Student: The target is bacterial small ribosomal subunit protein bS20: MAHHKSAIKRIRTEQKARSRNRYYKRRVKEAIKSVLSSQNKEEALENFKRTVSLLDKLVNKRIFHRNKAANRKAKLARYINSLEQ

The starting nanobody is: QVQLVESGGGVVQPGRSLRLSCAASGFSDIPDIGGWYRQAPGKQRELVARILSDDDIINYADSVKGRFTISRDNSKNTMYLQMNSLKPEDTAVYYCAAFASSRDEGGKQHWGQGTQVTVSS

The two are predicted to dock like this:
Amino acid sequence: MAHHKSAIKRIRTEQKARSRNRYYKRRVKEAIKSVLSSQNKEEALENFKRTVSLLDKLVNKRIFHRNKAANRKAKLARYINSLEQ
Amino acid sequence: QVQLVESGGGVVQPGRSLRLSCAASGFSDIPDIGGWYRQAPGKQRELVARILSDDDIINYADSVKGRFTISRDNSKNTMYLQMNSLKPEDTAVYYCAAFASSRDEGGKQHWGQGTQVTVSS
């Protein structure tokens, strides 16, 4: 009885964690997309700052891999610096 | 030497499809960011679609969402723009662009010379 209930609780906890992770991964994709959709360098930089803040938060929460976040920040920063306006 | 060469443009009737290709050469690696832009006569060049290579994160201009698809074939070092349900307002010169952050490519955006797409009855 107690062992069976503990297994059910573990399954429900895992489902909630997967749903939370999908939510935050979707938020990261939309944030990166906002940088890619920006009309000028100033807008791109503003959206980039928000994207960096989100990535750092999720790395601290162990929802997003540190090395993957660093790679994306570096690529986006270099892209933004290549924009003239 | 880095080069981007567009192909696949032409004259088509409204409602038809075209597939543009952008063959890349001289890059030491797959470009980090690829994109398609277009410029109609008397208008500013505008973004059509952009792709971040690592995750295939894609942005489309609102005017082409649901009709155009950007894609890549890394084995051919080629980027594509599938253009469906073409409209007269899609008439423009289409340019591909690629950004590579490698020191060998100079960390800058590279441009093709463009291919004409004309949509008319």
């Amino acid at each position: 009885m107690a062992h069976h209930k503990s297994a059910i609780k573990r399954i429900r906890t895992e489902q909630k964690a997967r749903s939370r992770n999908r939510y935050y991964k979707r938020r990261v994709k939309e944030a990166i997309k906002s940088v890619l959709s920006s009309q000028n360098k100033e807008e791109a930089l503003e959206n980039f700052k928000r994207t960096v803040s989100l990535l750092d938060k999720l790395v601290n929460k162990r929802i997003f891999h540190r090395n993957k976040a660093a790679n994306r920040k570096a690529k986006l920063a270099r892209y933004i610096n290549s924009l003239e306006q | 030497q880095v080069q981007l060469v567009e192909s696949g443009g032409g004259v088509v009737q409204p409602g038809r499809s075209l597939r543009l290709s952008c063959a890349a050469s001289g890059f030491s690696d797959i470009p980090d960011i690829g994109g398609w832009y277009r410029q109609a006569p008397g208008k500013q060049r505008e973004l059509v679609a952009r792709i971040l290579s690592d995750d295939d994160i894609i942005n489309y201009a609102d005017s082409v969402k649901g009709r155009f698809t950007i894609s890549r074939d890394n084995s051919k070092n080629t980027m594509y723009l599938q253009m469906n349900s073409l409209k007269p307002e899609d008439t423009a010169v289409y340019y591909c662009a690629a950004f590579a952050s490698s020191r060998d490519e100079g960390g800058k955006q590279h441009w093709g010379q463009g291919t004409q797409v004309t949509v008319s009855s």

Tutor: Every structure and outcome here is a computed prediction, with nothing measured at the bench.

Student: Numbering each chain sequentially, what do the binder edits Ile57→Met and Phe99→Glu do?

Tutor: Ile57 in CDR2 touches target Lys29 and Ile32; Phe99 in CDR3 meets target Arg78, Tyr79 and Ser82. The candidate ranks worse than the start and has no reliable placement. Glutamate may replace the ring's contacts poorly, though either edit could be responsible.

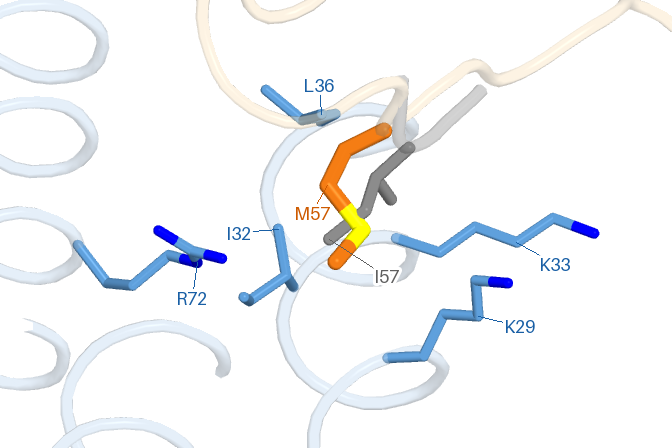
Ile57→Met near target Lys29 and Ile32, with the old side chain gray, the new orange and target residues blue. Only one of the repeated predictions is pictured each time, with dashes for its possible hydrogen bonds; the text follows the consensus of the predictions, so the two can differ.

Student: What about Leu52→Phe and Ile58→Thr in CDR2?

Tutor: Leu52 grazes target Ile32 and Leu36, and Ile58 grazes target Lys33. This ranks better, becoming the best design so far. Phe52 nestles against target Ile32, Arg72, Lys75 and Leu76, while binder Thr58 stays peripheral. The larger ring plausibly fills space between target helices, though the edits aren't separated.

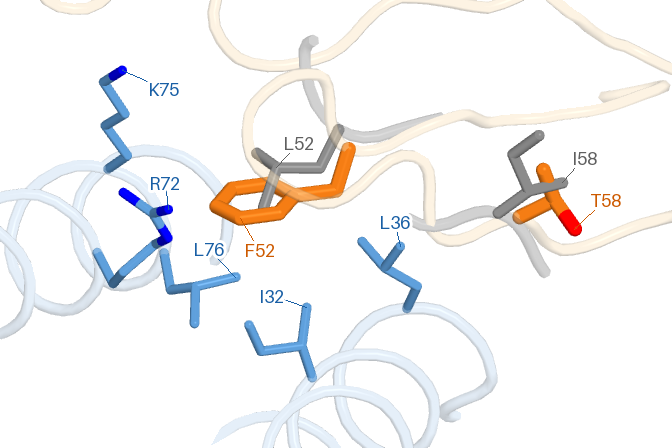
Leu52→Phe and Ile58→Thr, with target Ile32, Arg72, Lys75 and Leu76.

Student: And Ile57→Gly with Asn59→Phe?

Tutor: Ile57 lies against target Lys29, Ile32 and Lys33, and Asn59 against target Ser37. The pair scores far below the best design so far, with no dependable pose. Glycine removes a nonpolar side chain, and phenylalanine may crowd its neighbours.

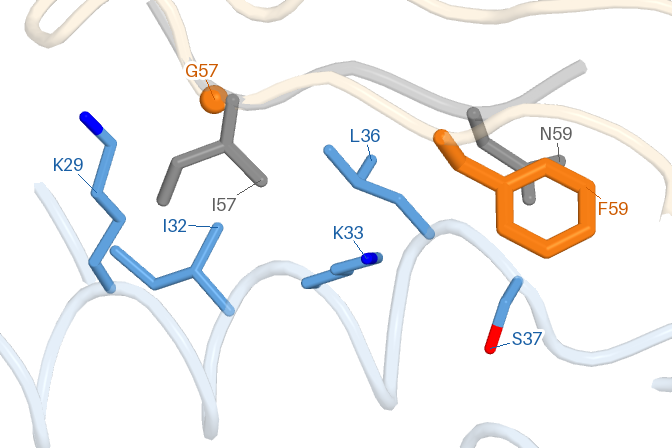
Ile57→Gly and Asn59→Phe beside target Ile32, Lys33 and Ser37.

Student: How about Phe52→Leu with Ser101→Gly?

Tutor: Phe52 sits between the helices, and Ser101 in CDR3 hydrogen-bonds to target Arg78. The ranking is about level, so neither edit is kept. Both new residues make only faint contact, but binder Ser53 gains a hydrogen bond to target Lys75, and binder Asp32 switches its salt bridge from target Lys75 to Arg78. That rearrangement may offset the losses.

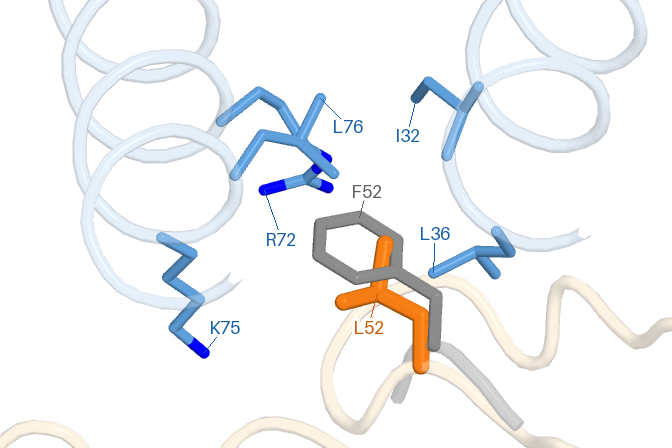
Phe52→Leu beside target Ile32, Leu36 and Leu76.

Student: What happens with Phe52→Met and Asp55→Trp?

Tutor: Both original residues touch target Arg72, Asp55 in CDR2 through a salt bridge. The candidate ranks worse, and its placement is uncertain. Losing either the charge pairing or the rigid ring at 52 could explain it.

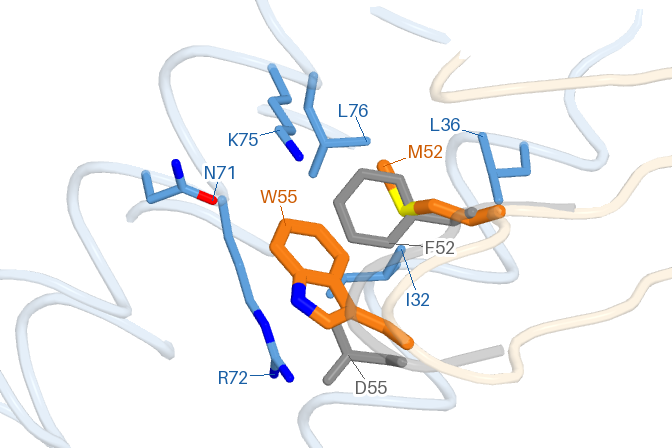
Phe52→Met and Asp55→Trp near target Ile32, Asn71 and Arg72.

Student: And Phe99→His with Ser101→Glu?

Tutor: Phe99 rests against target Arg78, Tyr79 and Ser82, and Ser101 against target Lys75 and Arg78. This ranks lower, without a trustworthy pose. Glutamate looks suited to those positive neighbours, so charge alone doesn't explain the result.

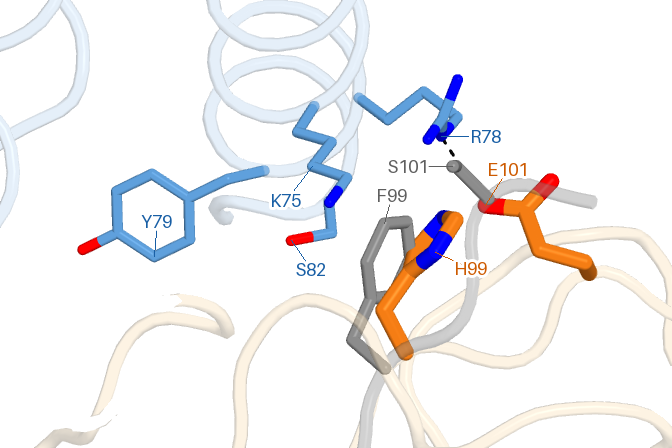
Phe99→His and Ser101→Glu near target Lys75, Arg78 and Tyr79.

Student: What of Phe52→Lys and Ser101→Gln?

Tutor: Phe52's partners include target Ile32, Arg72 and Lys75, and Ser101 hydrogen-bonds to target Arg78. The candidate ranks far worse and cannot be placed reliably. Lysine probably suits neither the nonpolar patch nor its positive rim, though glutamine may contribute.

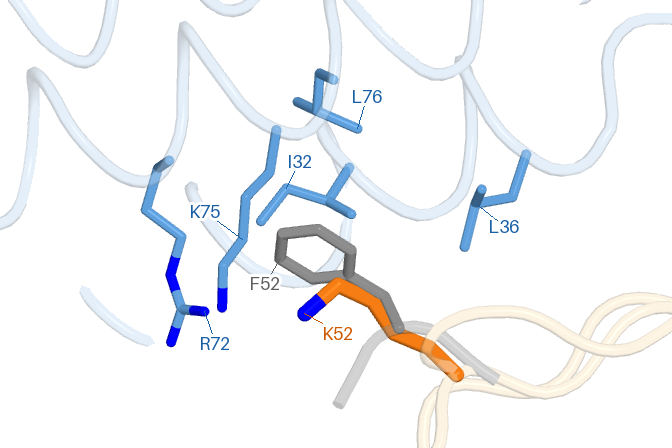
Phe52→Lys among target Ile32, Arg72 and Lys75.

Student: Suppose the edits are Ile57→Gln and Thr58→Gln?

Tutor: Ile57 covers target Lys29, Ile32 and Lys33, while Thr58 only brushes that last lysine. This scores far below the best design so far, leaving the new contacts uncertain. A polar amide may be a poor substitute for isoleucine's hydrocarbon.

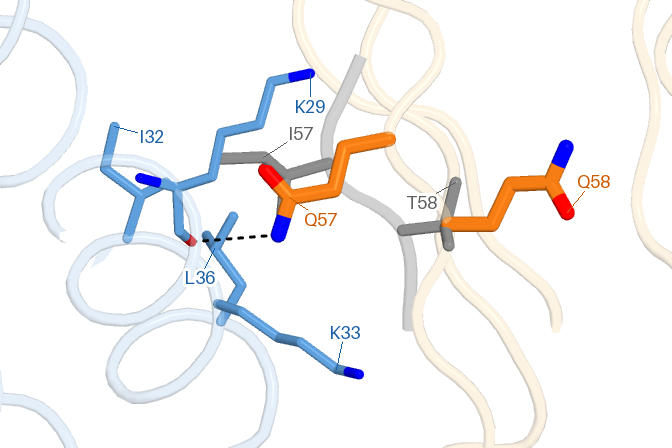
Ile57→Gln and Thr58→Gln near target Lys29, Ile32 and Lys33.

Student: How do Ile33→Val and Asp54→Glu fare?

Tutor: Ile33 in CDR1 touches target Tyr79, and Asp54 in CDR2 forms salt bridges with target Arg72 and Lys75. The pair ranks far better, and both edits carry forward. Val33 keeps the tyrosine contact. Glu54 retains the bridge to target Lys75 and hydrogen-bonds to target Asn71. Binder Arg50 gains a hydrogen bond to target Ser38's backbone, although binder Asp32 loses its salt bridge and Ser101 a hydrogen bond. Glutamate's longer reach may help, but valine could share the credit.

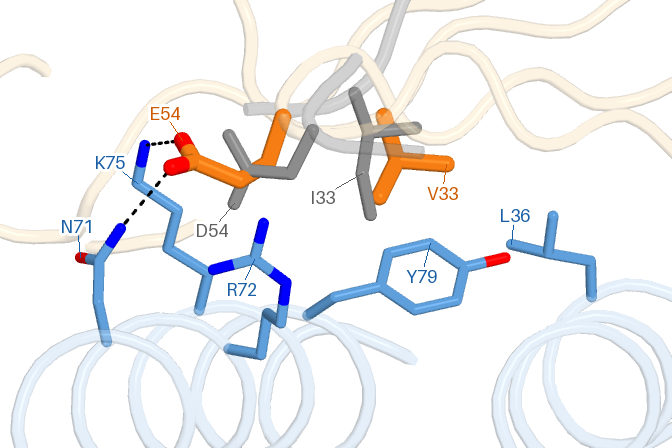
Asp54→Glu and Ile33→Val with target Asn71, Lys75 and Tyr79.

Student: What about Phe52→Tyr with Gln109→Tyr?

Tutor: Phe52 now contacts target Ile32, Leu36, Arg72, Lys75 and Leu76; Gln109 in CDR3 skims target Tyr79, Ser82 and Leu83. This ranks far lower, with no convincing pose. An added hydroxyl at 52 may lack room or a hydrogen-bond partner.

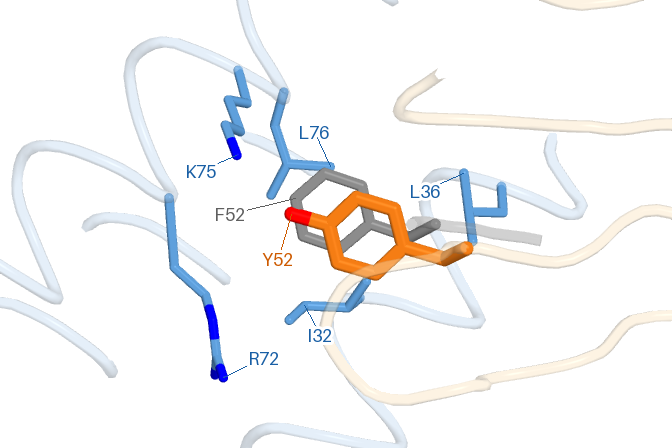
Phe52→Tyr among target Ile32, Leu36 and Leu76.

Student: And Arg50→Ile with Asp55→Ile?

Tutor: Arg50 in CDR2 hydrogen-bonds to target Tyr79 and the backbone of target Leu36 and Ser38; Asp55 pairs with target Arg72. The candidate ranks worse. Ile50 touches target Leu36 and Tyr79, and Ile55 touches target Arg72, but isoleucine cannot supply those polar bonds, which is the likely cost.

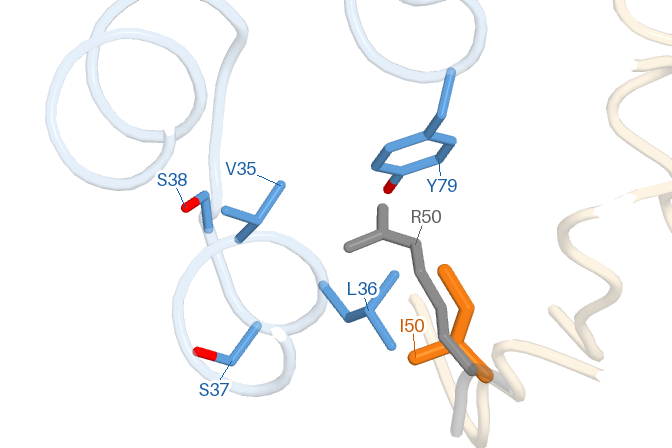
Arg50→Ile beside target Leu36, Ser38 and Tyr79.

Student: What do Arg50→Leu and Gly107→Ala do?

Tutor: Arg50 holds that same network, while Gly107 in CDR3 just reaches target Ser82. The result scores far below the best design so far. Leu50 keeps only target Leu36, and Ala107 grazes target Arg78. Lost hydrogen bonds again seem important, and with both replacements at 50, binder Phe52 loses its contact with target Leu36.

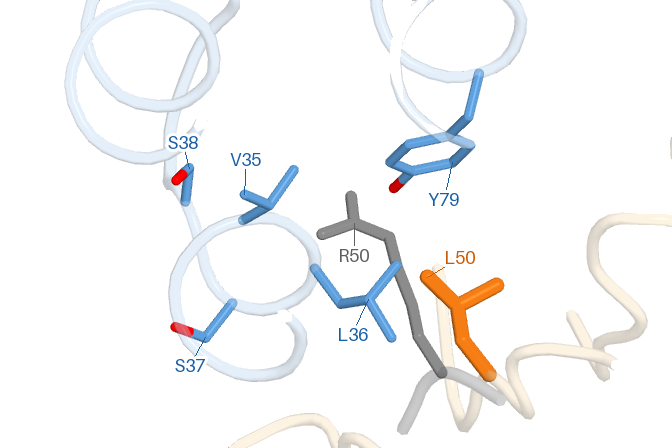
Arg50→Leu beside target Leu36, Ser38 and Tyr79.

Student: How about Phe52→Leu with Gln109→Val?

Tutor: Phe52 spans the two helices, and Gln109 lies loosely by target Tyr79, Ser82 and Leu83. This ranks far worse. Leu52 retains only target Lys75, Val109 brushes target Ser82, and the hydrogen bonds to target Ser38 and Asn71 disappear. Leucine was tolerated earlier alongside a different edit, so the ring may matter more in the present arrangement.

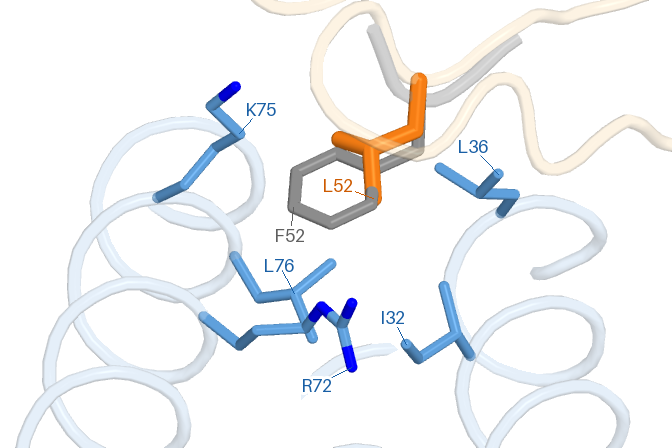
Phe52→Leu near target Ile32, Arg72 and Lys75.

Student: And Phe52→Tyr with Phe99→Ile?

Tutor: Phe52 adjoins target Ile32, Leu36 and Leu76, and Phe99 adjoins target Arg78, Tyr79 and Ser82. The pair ranks far lower, its placement unresolved. Both candidates with tyrosine at 52 fare poorly, suggesting the hydroxyl is unwelcome, though neither isolates it.

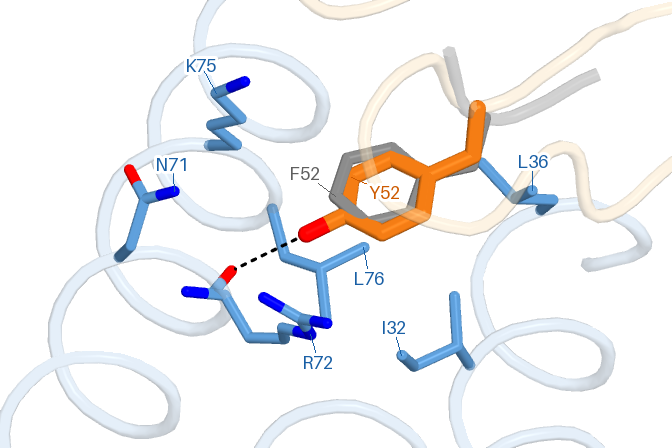
Phe52→Tyr near target Ile32, Asn71 and Leu76.

Student: What happens with Ile57→Tyr and Lys108→His?

Tutor: Ile57 leans on target Lys29, Ile32, Lys33 and Leu36; Lys108 in CDR3 scarcely meets target Ser82. The candidate ranks far worse and lacks a reliable pose. Tyrosine may be too bulky against that helix.

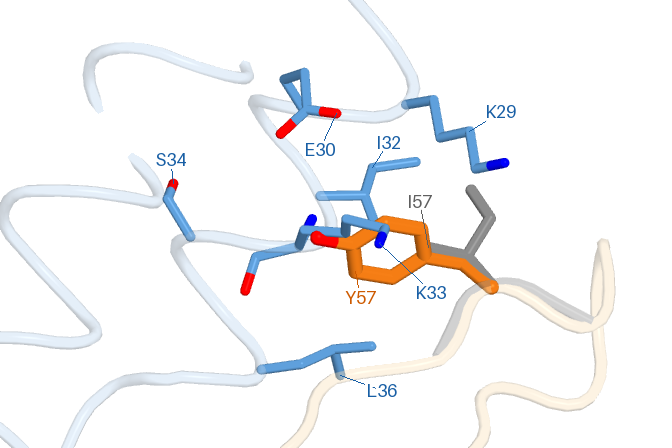
Ile57→Tyr, laid onto the earlier design's pose, near target Lys29, Ile32 and Lys33.

Student: What of Phe99→His with Gly107→Tyr?

Tutor: Phe99 contacts target Arg78, Tyr79 and Ser82, while Gly107 hardly reaches that serine. This scores above the best design so far and replaces it. His99 keeps target Tyr79 and hydrogen-bonds to target Ser82, Tyr107 covers target Arg78 and Ser82, and binder Asp32 gains a salt bridge to that arginine. Histidine ranked lower when paired with Ser101→Glu, so its partner edit or the surrounding design probably matters; here tyrosine may supply the contact it gives up.

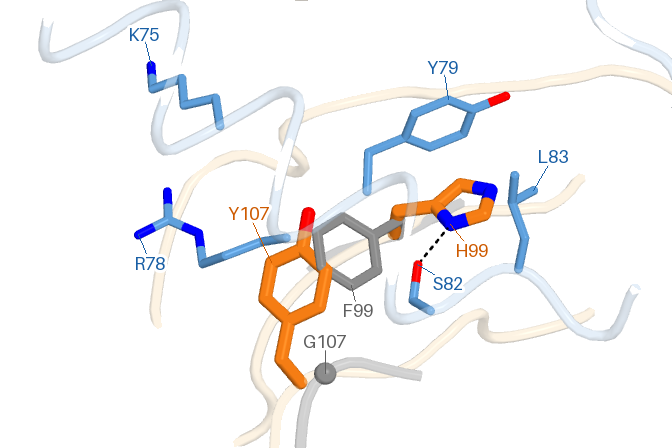
Phe99→His and Gly107→Tyr beside target Arg78, Tyr79 and Ser82.

Student: How do Asp32→Gly and Ile57→Leu fare?

Tutor: Asp32 in CDR1 touches target Lys75 and pairs with target Arg78; Ile57 meets target Lys29, Ile32 and Lys33. The candidate ranks far lower. Gly32 cannot form the salt bridge, Leu57 loses target Lys33, and binder Trp111 loses its hydrogen bond to target Glu84. Missing charge, a looser loop or altered branching could each contribute.

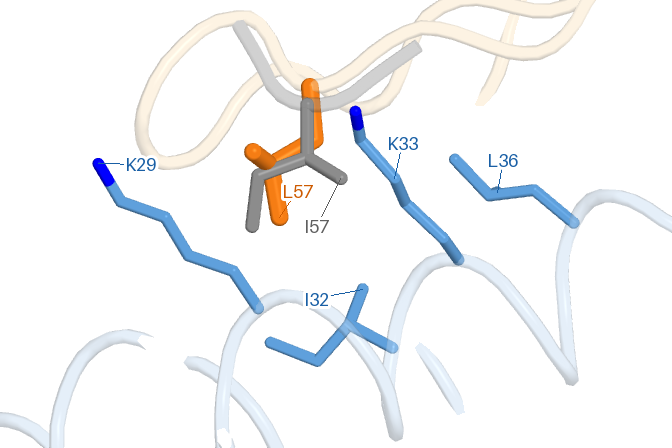
Ile57→Leu beside target Lys29, Ile32 and Lys33.

Student: And Phe52→Leu with Gln109→Ile?

Tutor: Phe52 still spans both helices, and Gln109 skims target Ser82, Leu83 and Glu84. This ranks far worse. Leu52 keeps just target Ile32 and Lys75, Ile109 grazes target Ser82, and binder Glu54 no longer nestles against target Arg72 and Lys75. The smaller side chain at 52 probably underfills the site, though a branched residue at 109 may also hurt.

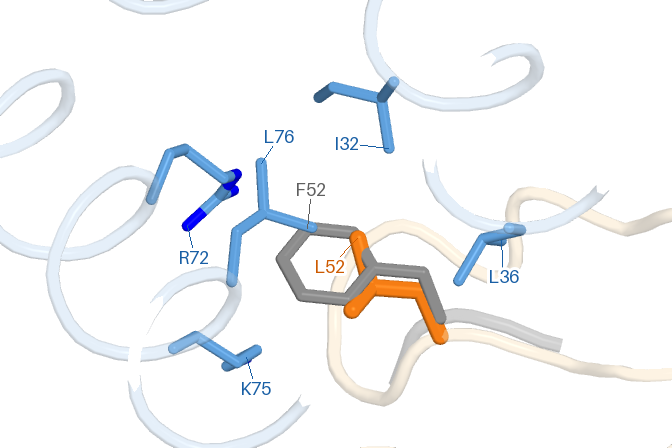
Phe52→Leu among target Ile32, Leu36 and Lys75.

Student: Which design is best overall?

Tutor: The one carrying Ile33→Val, Leu52→Phe, Asp54→Glu, Ile58→Thr, Phe99→His and Gly107→Tyr. It ranks far better than the start, with a confidently predicted interface.

Its sequence is: QVQLVESGGGVVQPGRSLRLSCAASGFSDIPDVGGWYRQAPGKQRELVARIFSEDDITNYADSVKGRFTISRDNSKNTMYLQMNSLKPEDTAVYYCAAHASSRDEGYKQHWGQGTQVTVSS

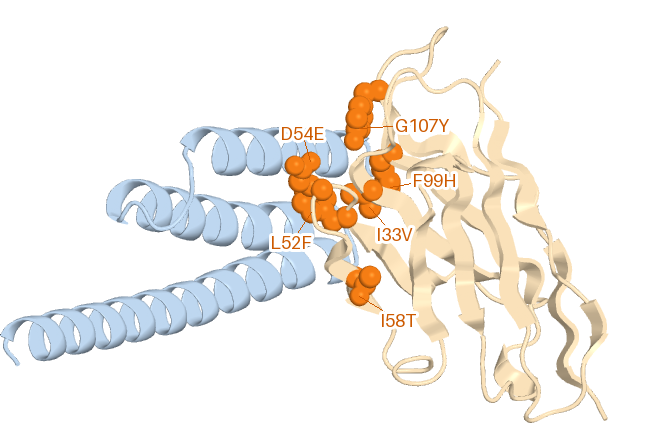
The whole final complex, with the target pale blue, the binder pale orange and side chains that differ from the start as orange spheres.

Student: So what does this target want from a binder?

Tutor: The predictions favor a closely fitted nonpolar core with acidic residues around it. Binder Phe52 fills the patch at target Ile32, Leu36 and Leu76, flanked by binder Ile57 and Val33. Binder Asp32, Glu54 and Asp55 complement the positive rim of target Arg72, Lys75 and Arg78. Binder Arg50 supplies hydrogen bonds to the target's backbone and Tyr79. In CDR3, the polar rings of His99 and Tyr107 together cover target Arg78, Tyr79 and Ser82.

Because the edits come in pairs, single-position lessons remain inferences. Still, the predictions favor keeping phenylalanine at 52 over lysine, methionine, tyrosine or, in most settings, leucine. They favor isoleucine at 57, where every candidate with a replacement ranks lower, and they argue against trading the charged side chains at binder positions 32, 50 and 55 for uncharged ones.